Designing a minibinder against a bacterial MABP domain-containing protein

The target was a bacterial MABP domain-containing protein, with this sequence: MPNSKLAITNFTIQSIGSAGPQYEHGWEFFPTDLNATVRGNYIYCGFQQGTTDPVTEVNFIAYDGAQSAPIPGWEWSPEDLNKGAKGQYIYMYWRRGNGHKPITSMTFLVTSSSTPPQISGYTQVGCDLNKGAGGEYIWAYYSNTAQPFAFKKELFERA

The starting binder was: MSKEIYIYLFEVEYKNKDGDLVRQPFELILEDENGKDLEPTSENILDAAEEELKKYAKSYDYDIKGKRFFVRVIQVLKVN

This is the structural model for those sequences.
């Protein structure tokens, strides 16, 4: 049973040619394809959990040009989350400490509205992850209280 | 309140045609237009997982007939 003090301790971005995250030892993945509205690679946000040096802040920022380094003071993934689409380059940033509360979970929604919906227990952060691609919007959220796995894994069988 | 939406994020774990263990995420969106609570049951989740995997399999030469799979509900989100 997870300890209620578990928080996210690291992020990664996986860009792959087939649907579904490729799981590696020590990494879990949030289920939403962050590149859901375009042809090409699937993009998933991976995470690790623990009690030591948790992530406390996260952001998603759009630029007119590709970036080659993180914002000073922030960690990042160098993967453009809007890869393969026309429009802006979008990167995930995170950092630790600074007196902020640990982040315990994230979620992502694909919507048809330019206004991100509110999700109970979550705070919307960053830009539309599909910015400039037209059609649908992809919103990111973090929580300081929710856990990334709501229920235990159960075996289900169908003939 | 006119509408409540619950989003159930789940994943299906199965062996693909190459024998590799794959975990494929899916979502189920439930709307409660009149305040009626919509709670997932194991059967509702399993039905949704099977349907999503069937749709997915048409794109990827994967036959789910006679196969076992595991389902885990990852997140339950209330959208306001």
């Amino acid at each position: 049973m997870p300890n209620s003090k578990l928080a996210i301790t690291n992020f990664t971005i996986q860009s792959i040619g087939s649907a579904g995250p490729q799981y590696e030892h020590g990494w879990e993945f949030f289920p939403t394809d962050l590149n859901a509205t375009v042809r090409g690679n699937y993009i998933y946000c991976g995470f690790q959990q623990g009690t030591t040096d948790p992530v406390t802040e996260v952001n998603f920022i759009a630029y007119d040009g590709a970036q080659s380094a993180p914002i000073p003071g922030w960690e990042w993934s160098p993967e453009d989350l809007n890869k393969g689409a026309k429009g802006q380059y979008i990167y995930m940033y995170w950092r630790r400490g600074n007196g902020h509360k640990p982040i315990t979970s994230m979620t992502f929604l694909v919507t048809s509205s330019s206004t991100p919906p509110q999700i109970s227990g979550y705070t919307q952060v960053g830009c539309d992850l599909n910015k400039g691609a037209g059609g649908e919007y992809i919103w990111a959220y973090y929580s300081n209280t929710a856990q990334p796995f709501a229920f235990k894994k159960e075996l289900f069988e169908r003939a | 309140m006119s509408k409540e939406i619950y989003i159930y994020l789940f994943e299906v774990e199965y062996k693909n045609k190459d024998g590799d263990l794959v975990r494929q995420p899916f979502e189920l969106i439930l709307e409660d237009e009149n305040g009626k609570d919509l709670e997932p049951t194991s059967e509702n989740i399993l039905d949704a997982a099977e349907e999503e995997l069937k749709k997915y399999a048409k794109s990827y030469d994967y036959d789910i007939k006679g196969k076992r799979f595991f389902v885990r509900v990852i997140q339950v989100l209330k959208v306001n």

All structures and changes in binding were computed, and none was checked by measurement.

The first variant put L9F+R23M+D47E+L77T into the binder. L9 had touched target P31, R23 and D47 had formed salt bridges with target E28 and R158, and L77 had rested on target T107, I119 and Y122. Predicted binding was reduced. The variant could not be placed reliably on the target, leaving the cause open.

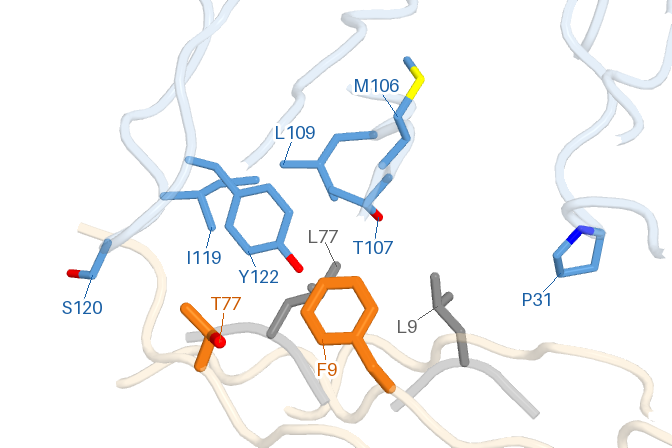
L77T and L9F near target P31, T107, I119 and Y122, with old side chains gray, new ones orange and target residues blue. Dashes in these pictures mark polar contacts in a single prediction; the description keeps to bonds found in a majority of the models.

In I7L+E13H, both on the binder's first strand, I7 had leaned on target L109 and E13 had no lasting partner. The pair was predicted to weaken binding. Again the binding mode was uncertain, so neither mutation could be blamed.

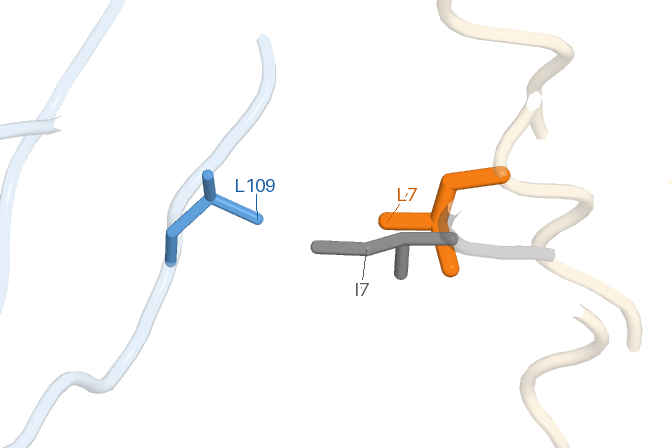
I7L beside target L109.

S42K replaced a helix serine with no stable target contact. Predicted binding was essentially unchanged, and the starting design remained the incumbent. The lysine reached target F156, but binder E11 now lay near the like-charged target E28, possibly offsetting that gain.

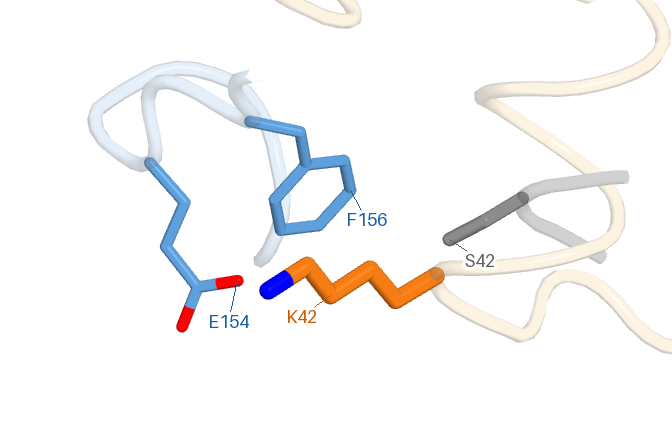
S42K with target E154 and F156.

E27Q removed a charge from the second strand, where E27 had no regular partner. Predicted affinity increased, making this the incumbent. Q27 hydrogen-bonded to the backbone of target V110, and binder L9 and L77 reached target L109, although the salt bridge to target E28 was lost. An amide can donate a hydrogen bond to a backbone carbonyl, as a carboxylate cannot, which may explain the gain.

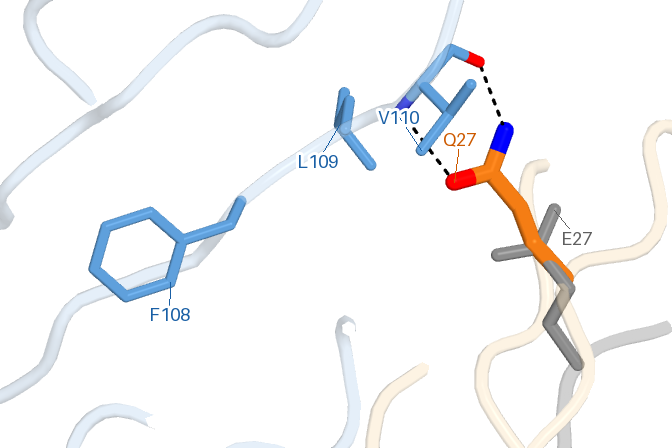
E27Q with target F108, L109 and V110.

N80H altered the binder's last residue, which had bonded to target Q118 through its backbone and to target S120 through its side chain. Predicted affinity hardly moved, and N80 stayed. Histidine kept the backbone bond and lost the other, suggesting that the side-chain bond mattered little.

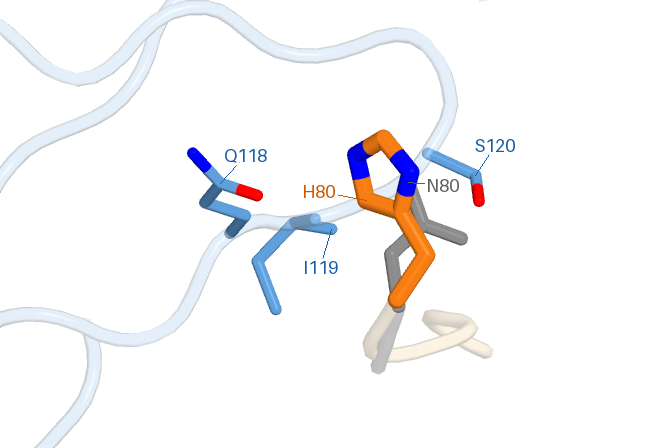
N80H with target Q118, I119 and S120.

R72L+L77E+K78R+V79A fell on the third strand. R72 had touched target L155, and L77 had lain among target T107, L109, I119 and Y122. K78 had paired with the backbone of target S120, while V79 grazed target P117. Predicted binding was sharply reduced. No dependable pose emerged, though a carboxylate at 77 would plausibly suit that largely nonpolar patch poorly.

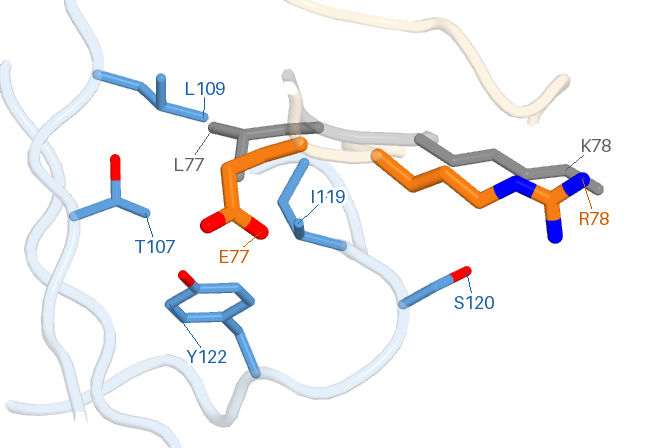
L77E and K78R, overlaid on the earlier pose, near target L109, I119, S120 and Y122.

Next came Q24V+L46W+K78V. Q24 had brushed target A19, helix residue L46 had lain against target F156, E157 and R158, and K78 had made its backbone bond. The combination was predicted to weaken binding. V24 and V78 gained packing and W46 kept the leucine's partners, but the binder shifted, losing hydrogen bonds to target Y23 and V110. The bulky tryptophan may have displaced it.

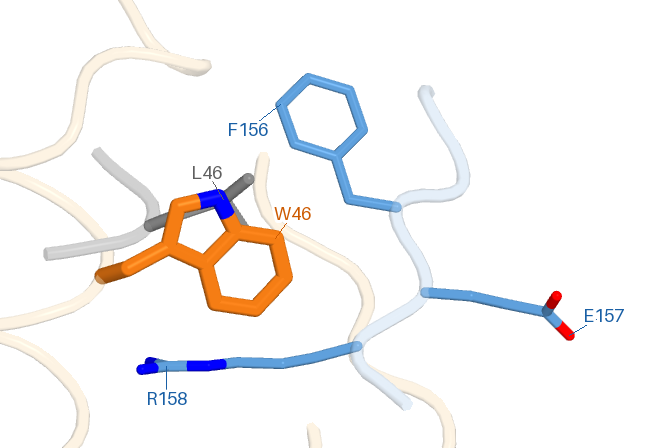
L46W against target F156, E157 and R158.

F69Q changed a third-strand residue that had both packed against target R158 and paired with its backbone. Predicted affinity decreased. Glutamine only skimmed target F156, and binder S42 and L46 lost their hold on that residue. The ring probably supported both the strand pairing and the neighboring helix.

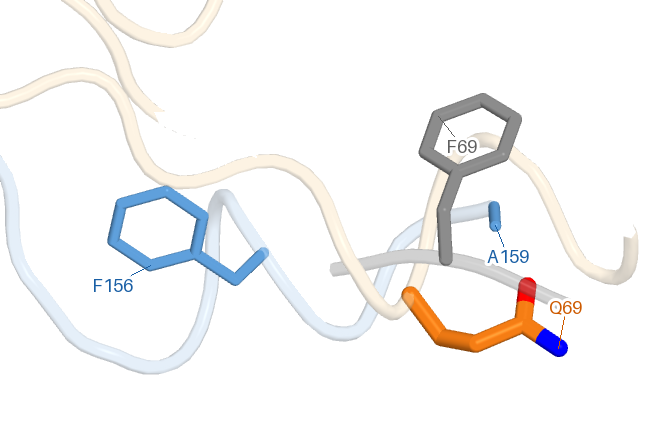
F69Q near target F156 and A159, with the old binder overlaid on the new pose.

In Q24I+F70Y+L77Y+K78A, Q24 had been at the edge of target A19, F70 on target L155 and E157, and L77 and K78 by target I119 and S120. Predicted binding was reduced. Y70 kept its partners, but the binder moved: Y77 hydrogen-bonded to target Q49, and A78 paired with target Q147. Tyrosine may have been too large for the leucine's site.

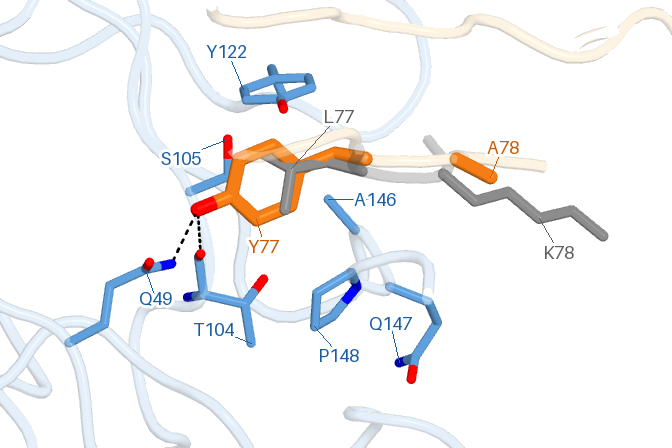
L77Y and K78A near target Q49, Q147 and P148, with the old binder overlaid on the new pose.

S42K returned in S42K+S59N. By now S42 touched target F156, whereas loop residue S59 had no steady partner. Predicted binding was improved, and both mutations entered the incumbent. K42 stayed on target F156, binder K78 gained packing on target S120, and N59 made no lasting contact. These contacts did not explain the gain well.

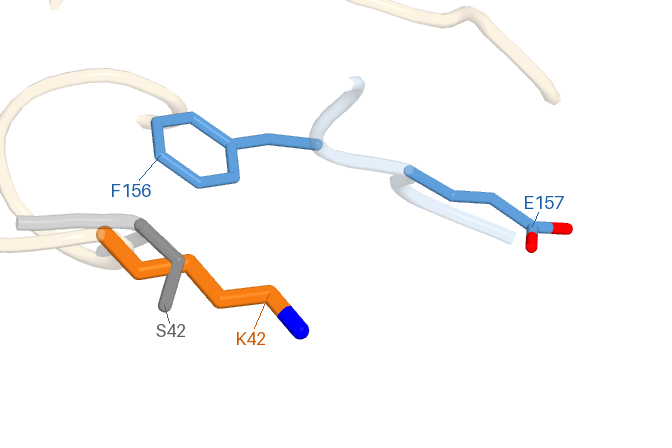
S42K with target F156 and E157.

E11A removed a first-strand carboxylate that had hydrogen-bonded to target Y23. It was predicted to weaken binding. Alanine touched target F151 instead, apparently a poor exchange for the bond to the tyrosine.

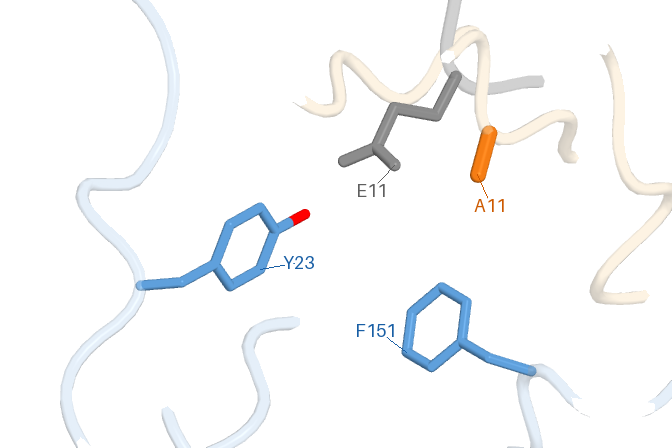
E11A with target Y23 and F151.

L9K+I74T+Q75E spanned the first and third strands. L9 had contacted target P31, I74 had contacted target P31 and F149, and Q75 had hydrogen-bonded to target M106 and T107. Predicted affinity increased greatly, giving a new incumbent. In a shifted pose, K9 hydrogen-bonded to target S105, T107 and the M106 backbone, E75 bonded to target S105 and Y122, and T74 sat on target P148 and F149. This hydroxyl-rich patch seemed to suit a lysine donor and a glutamate acceptor, though no mutation was tested alone.

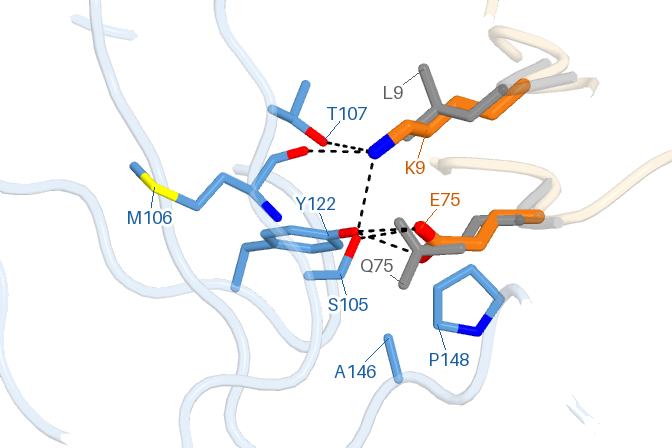
Q75E and L9K near target S105, M106, T107 and Y122, with the old binder overlaid on the new pose.

K9R+V22I+E43Q+Y56A followed. Besides K9 with its new bonds, V22 had touched target Y23, E43 had formed a salt bridge with target R158, and Y56 had covered target A19 and G20. Predicted affinity decreased steeply. I22 kept its contact, but R9 lost the bond to target T107, and Q43 and A56 lost their partners. These losses probably added up.

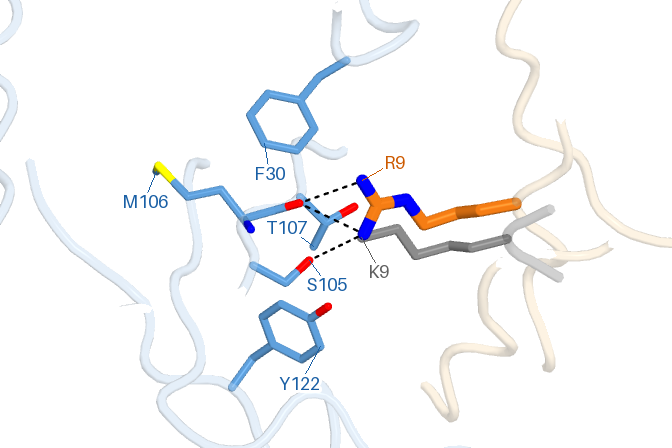
K9R with target F30, S105, M106 and T107.

In F26H+L77I+K78R, F26 had scarcely reached target P31, L77 had touched target T107, I119 and Y122, and K78 had paired with target S120. Predicted binding was greatly reduced. Little changed locally beyond I77 losing target T107. A few contacts also went elsewhere, but the size of the drop was not clearly explained.

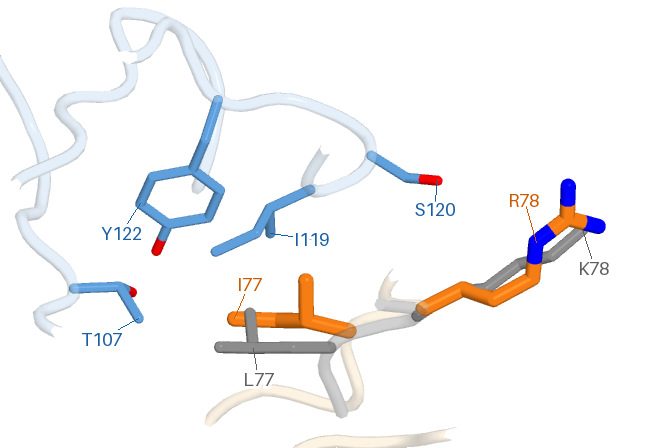
L77I and K78R with target T107, I119, S120 and Y122.

K9L+E11L+N59S included two reversions. K9 had bonded to target S105, M106 and T107, and E11 had lain by target E28 and F149. N59 had by now formed hydrogen bonds with the backbone of target A19, G20 and Y23. The variant was predicted to weaken binding substantially. L11 stayed on target F149, but L9 and S59 made none of the former bonds. Losing both polar anchors was the likely cause.

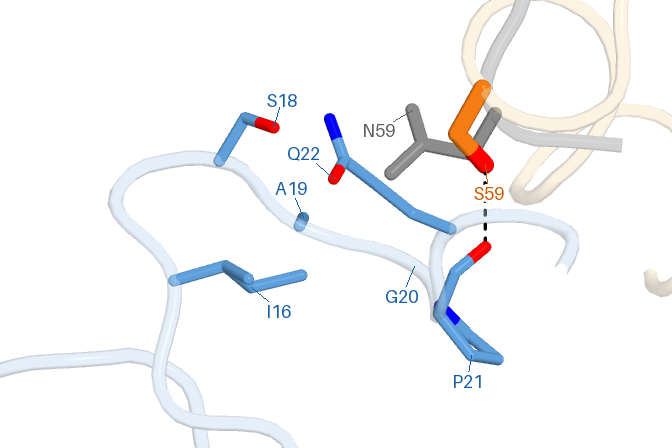
N59S beside the target loop from S18 to Q22.

D20E lengthened a second-strand residue that had hydrogen-bonded to target Y23. Predicted binding was about the same, so D20 was retained. Glutamate also reached target H25, while binder T74 lost target F149, and the two changes may have canceled.

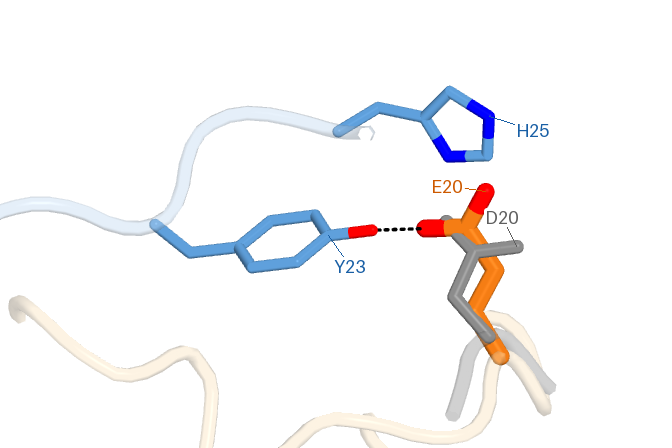
D20E with target Y23 and H25.

In E11Q+T74W+E75Y, E11 had been near target E28 and F149, T74 on target P148 and F149, and E75 bonded to target S105 and Y122. Predicted affinity decreased markedly. With no trustworthy pose, crowding by the two adjacent aromatic rings was only a guess.

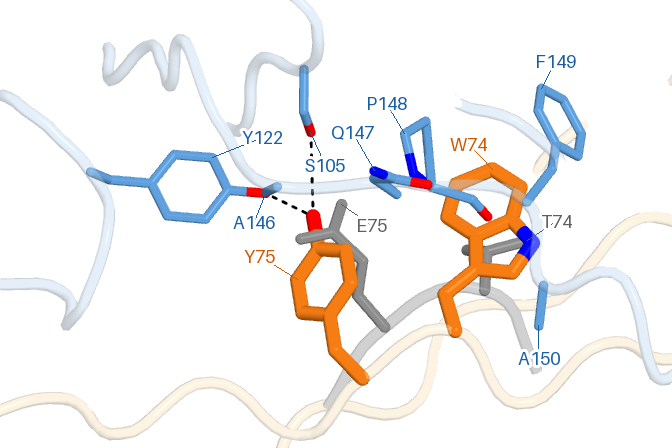
E75Y and T74W near target S105, Y122, P148 and F149.

I5T+G35P+Y56H+F70I changed two residues without steady target contacts, along with Y56 on target A19 and G20 and F70 on target L155 and E157. It was predicted to strengthen binding and became the incumbent. H56 added a hydrogen bond to the backbone of target A19, I70 kept target L155, and binder V73 paired with target E154. The added bonds may have helped, as might a loop stiffened by proline.

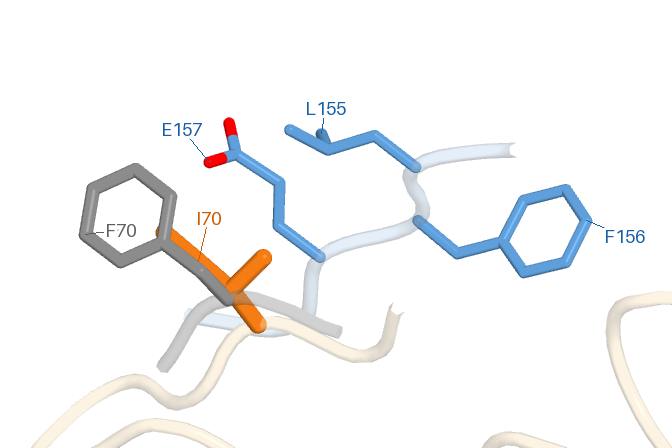
F70I with target L155, F156 and E157.

In N16I+R68G+R72H+T74F, N16 had grazed target Y23 and R68 had formed a salt bridge with target E157, while R72 and T74 had rested on target L155 and P148. Predicted binding was much reduced. I16 and G68 had no stable partners, H72 hardly touched the target, and F74 moved onto target P31. The shift cost binder K9 its bonds to target S105, M106 and Y122, probably compounding the lost salt bridge.

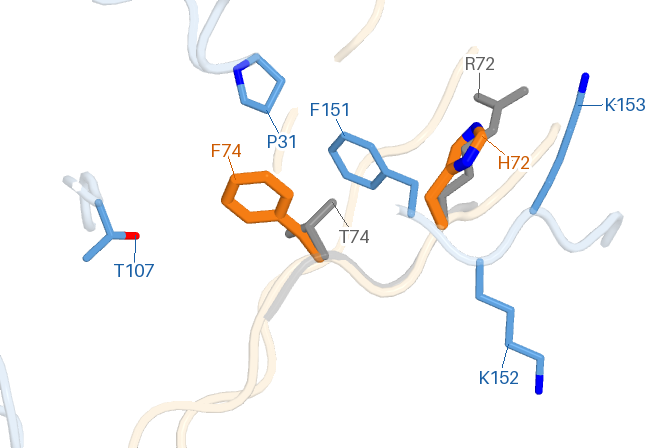
R72H and T74F near target P31, K152 and K153, with the old binder overlaid on the new pose.

The best design carried I5T+L9K+E27Q+G35P+S42K+Y56H+S59N+F70I+I74T+Q75E. Its interface was modelled with confidence, and its predicted binding was far stronger than at the start: MSKETYIYKFEVEYKNKDGDLVRQPFQLILEDENPKDLEPTKENILDAAEEELKKHAKNYDYDIKGKRFIVRVTEVLKVN

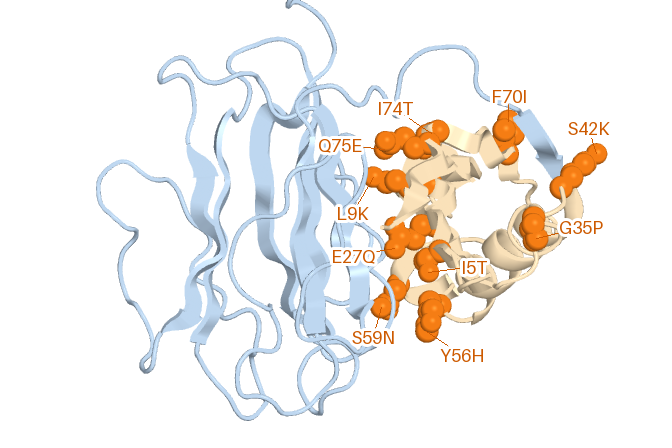
The final complex, with the target pale blue, the binder pale orange and side chains that differ from the start as orange spheres.

The predictions favored a third strand paired with target E154, F156 and R158, with an aromatic residue at binder 69. On the helix, leucine at 46 lay on target F156, and acids at 43, 47 and 50 met target R158, while binder R68 paired with target E157. They also favored lysine at 9 and glutamate at 75 for the polar patch around target S105, T107 and Y122, and leucine at 77 against target I119 and Y122. A neutral amide suited position 27, and hydrogen-bonding side chains at 56 and 59 suited the backbone around target A19.

The predictions argued against glutamine at 69 and, in the earlier pose, alanine at 11. Replacing K9 or L77, or putting large rings at 46, 74 or 75, also accompanied weaker predicted binding, though always alongside other mutations. Extra contacts alone, as with D20E, did not ensure a predicted gain.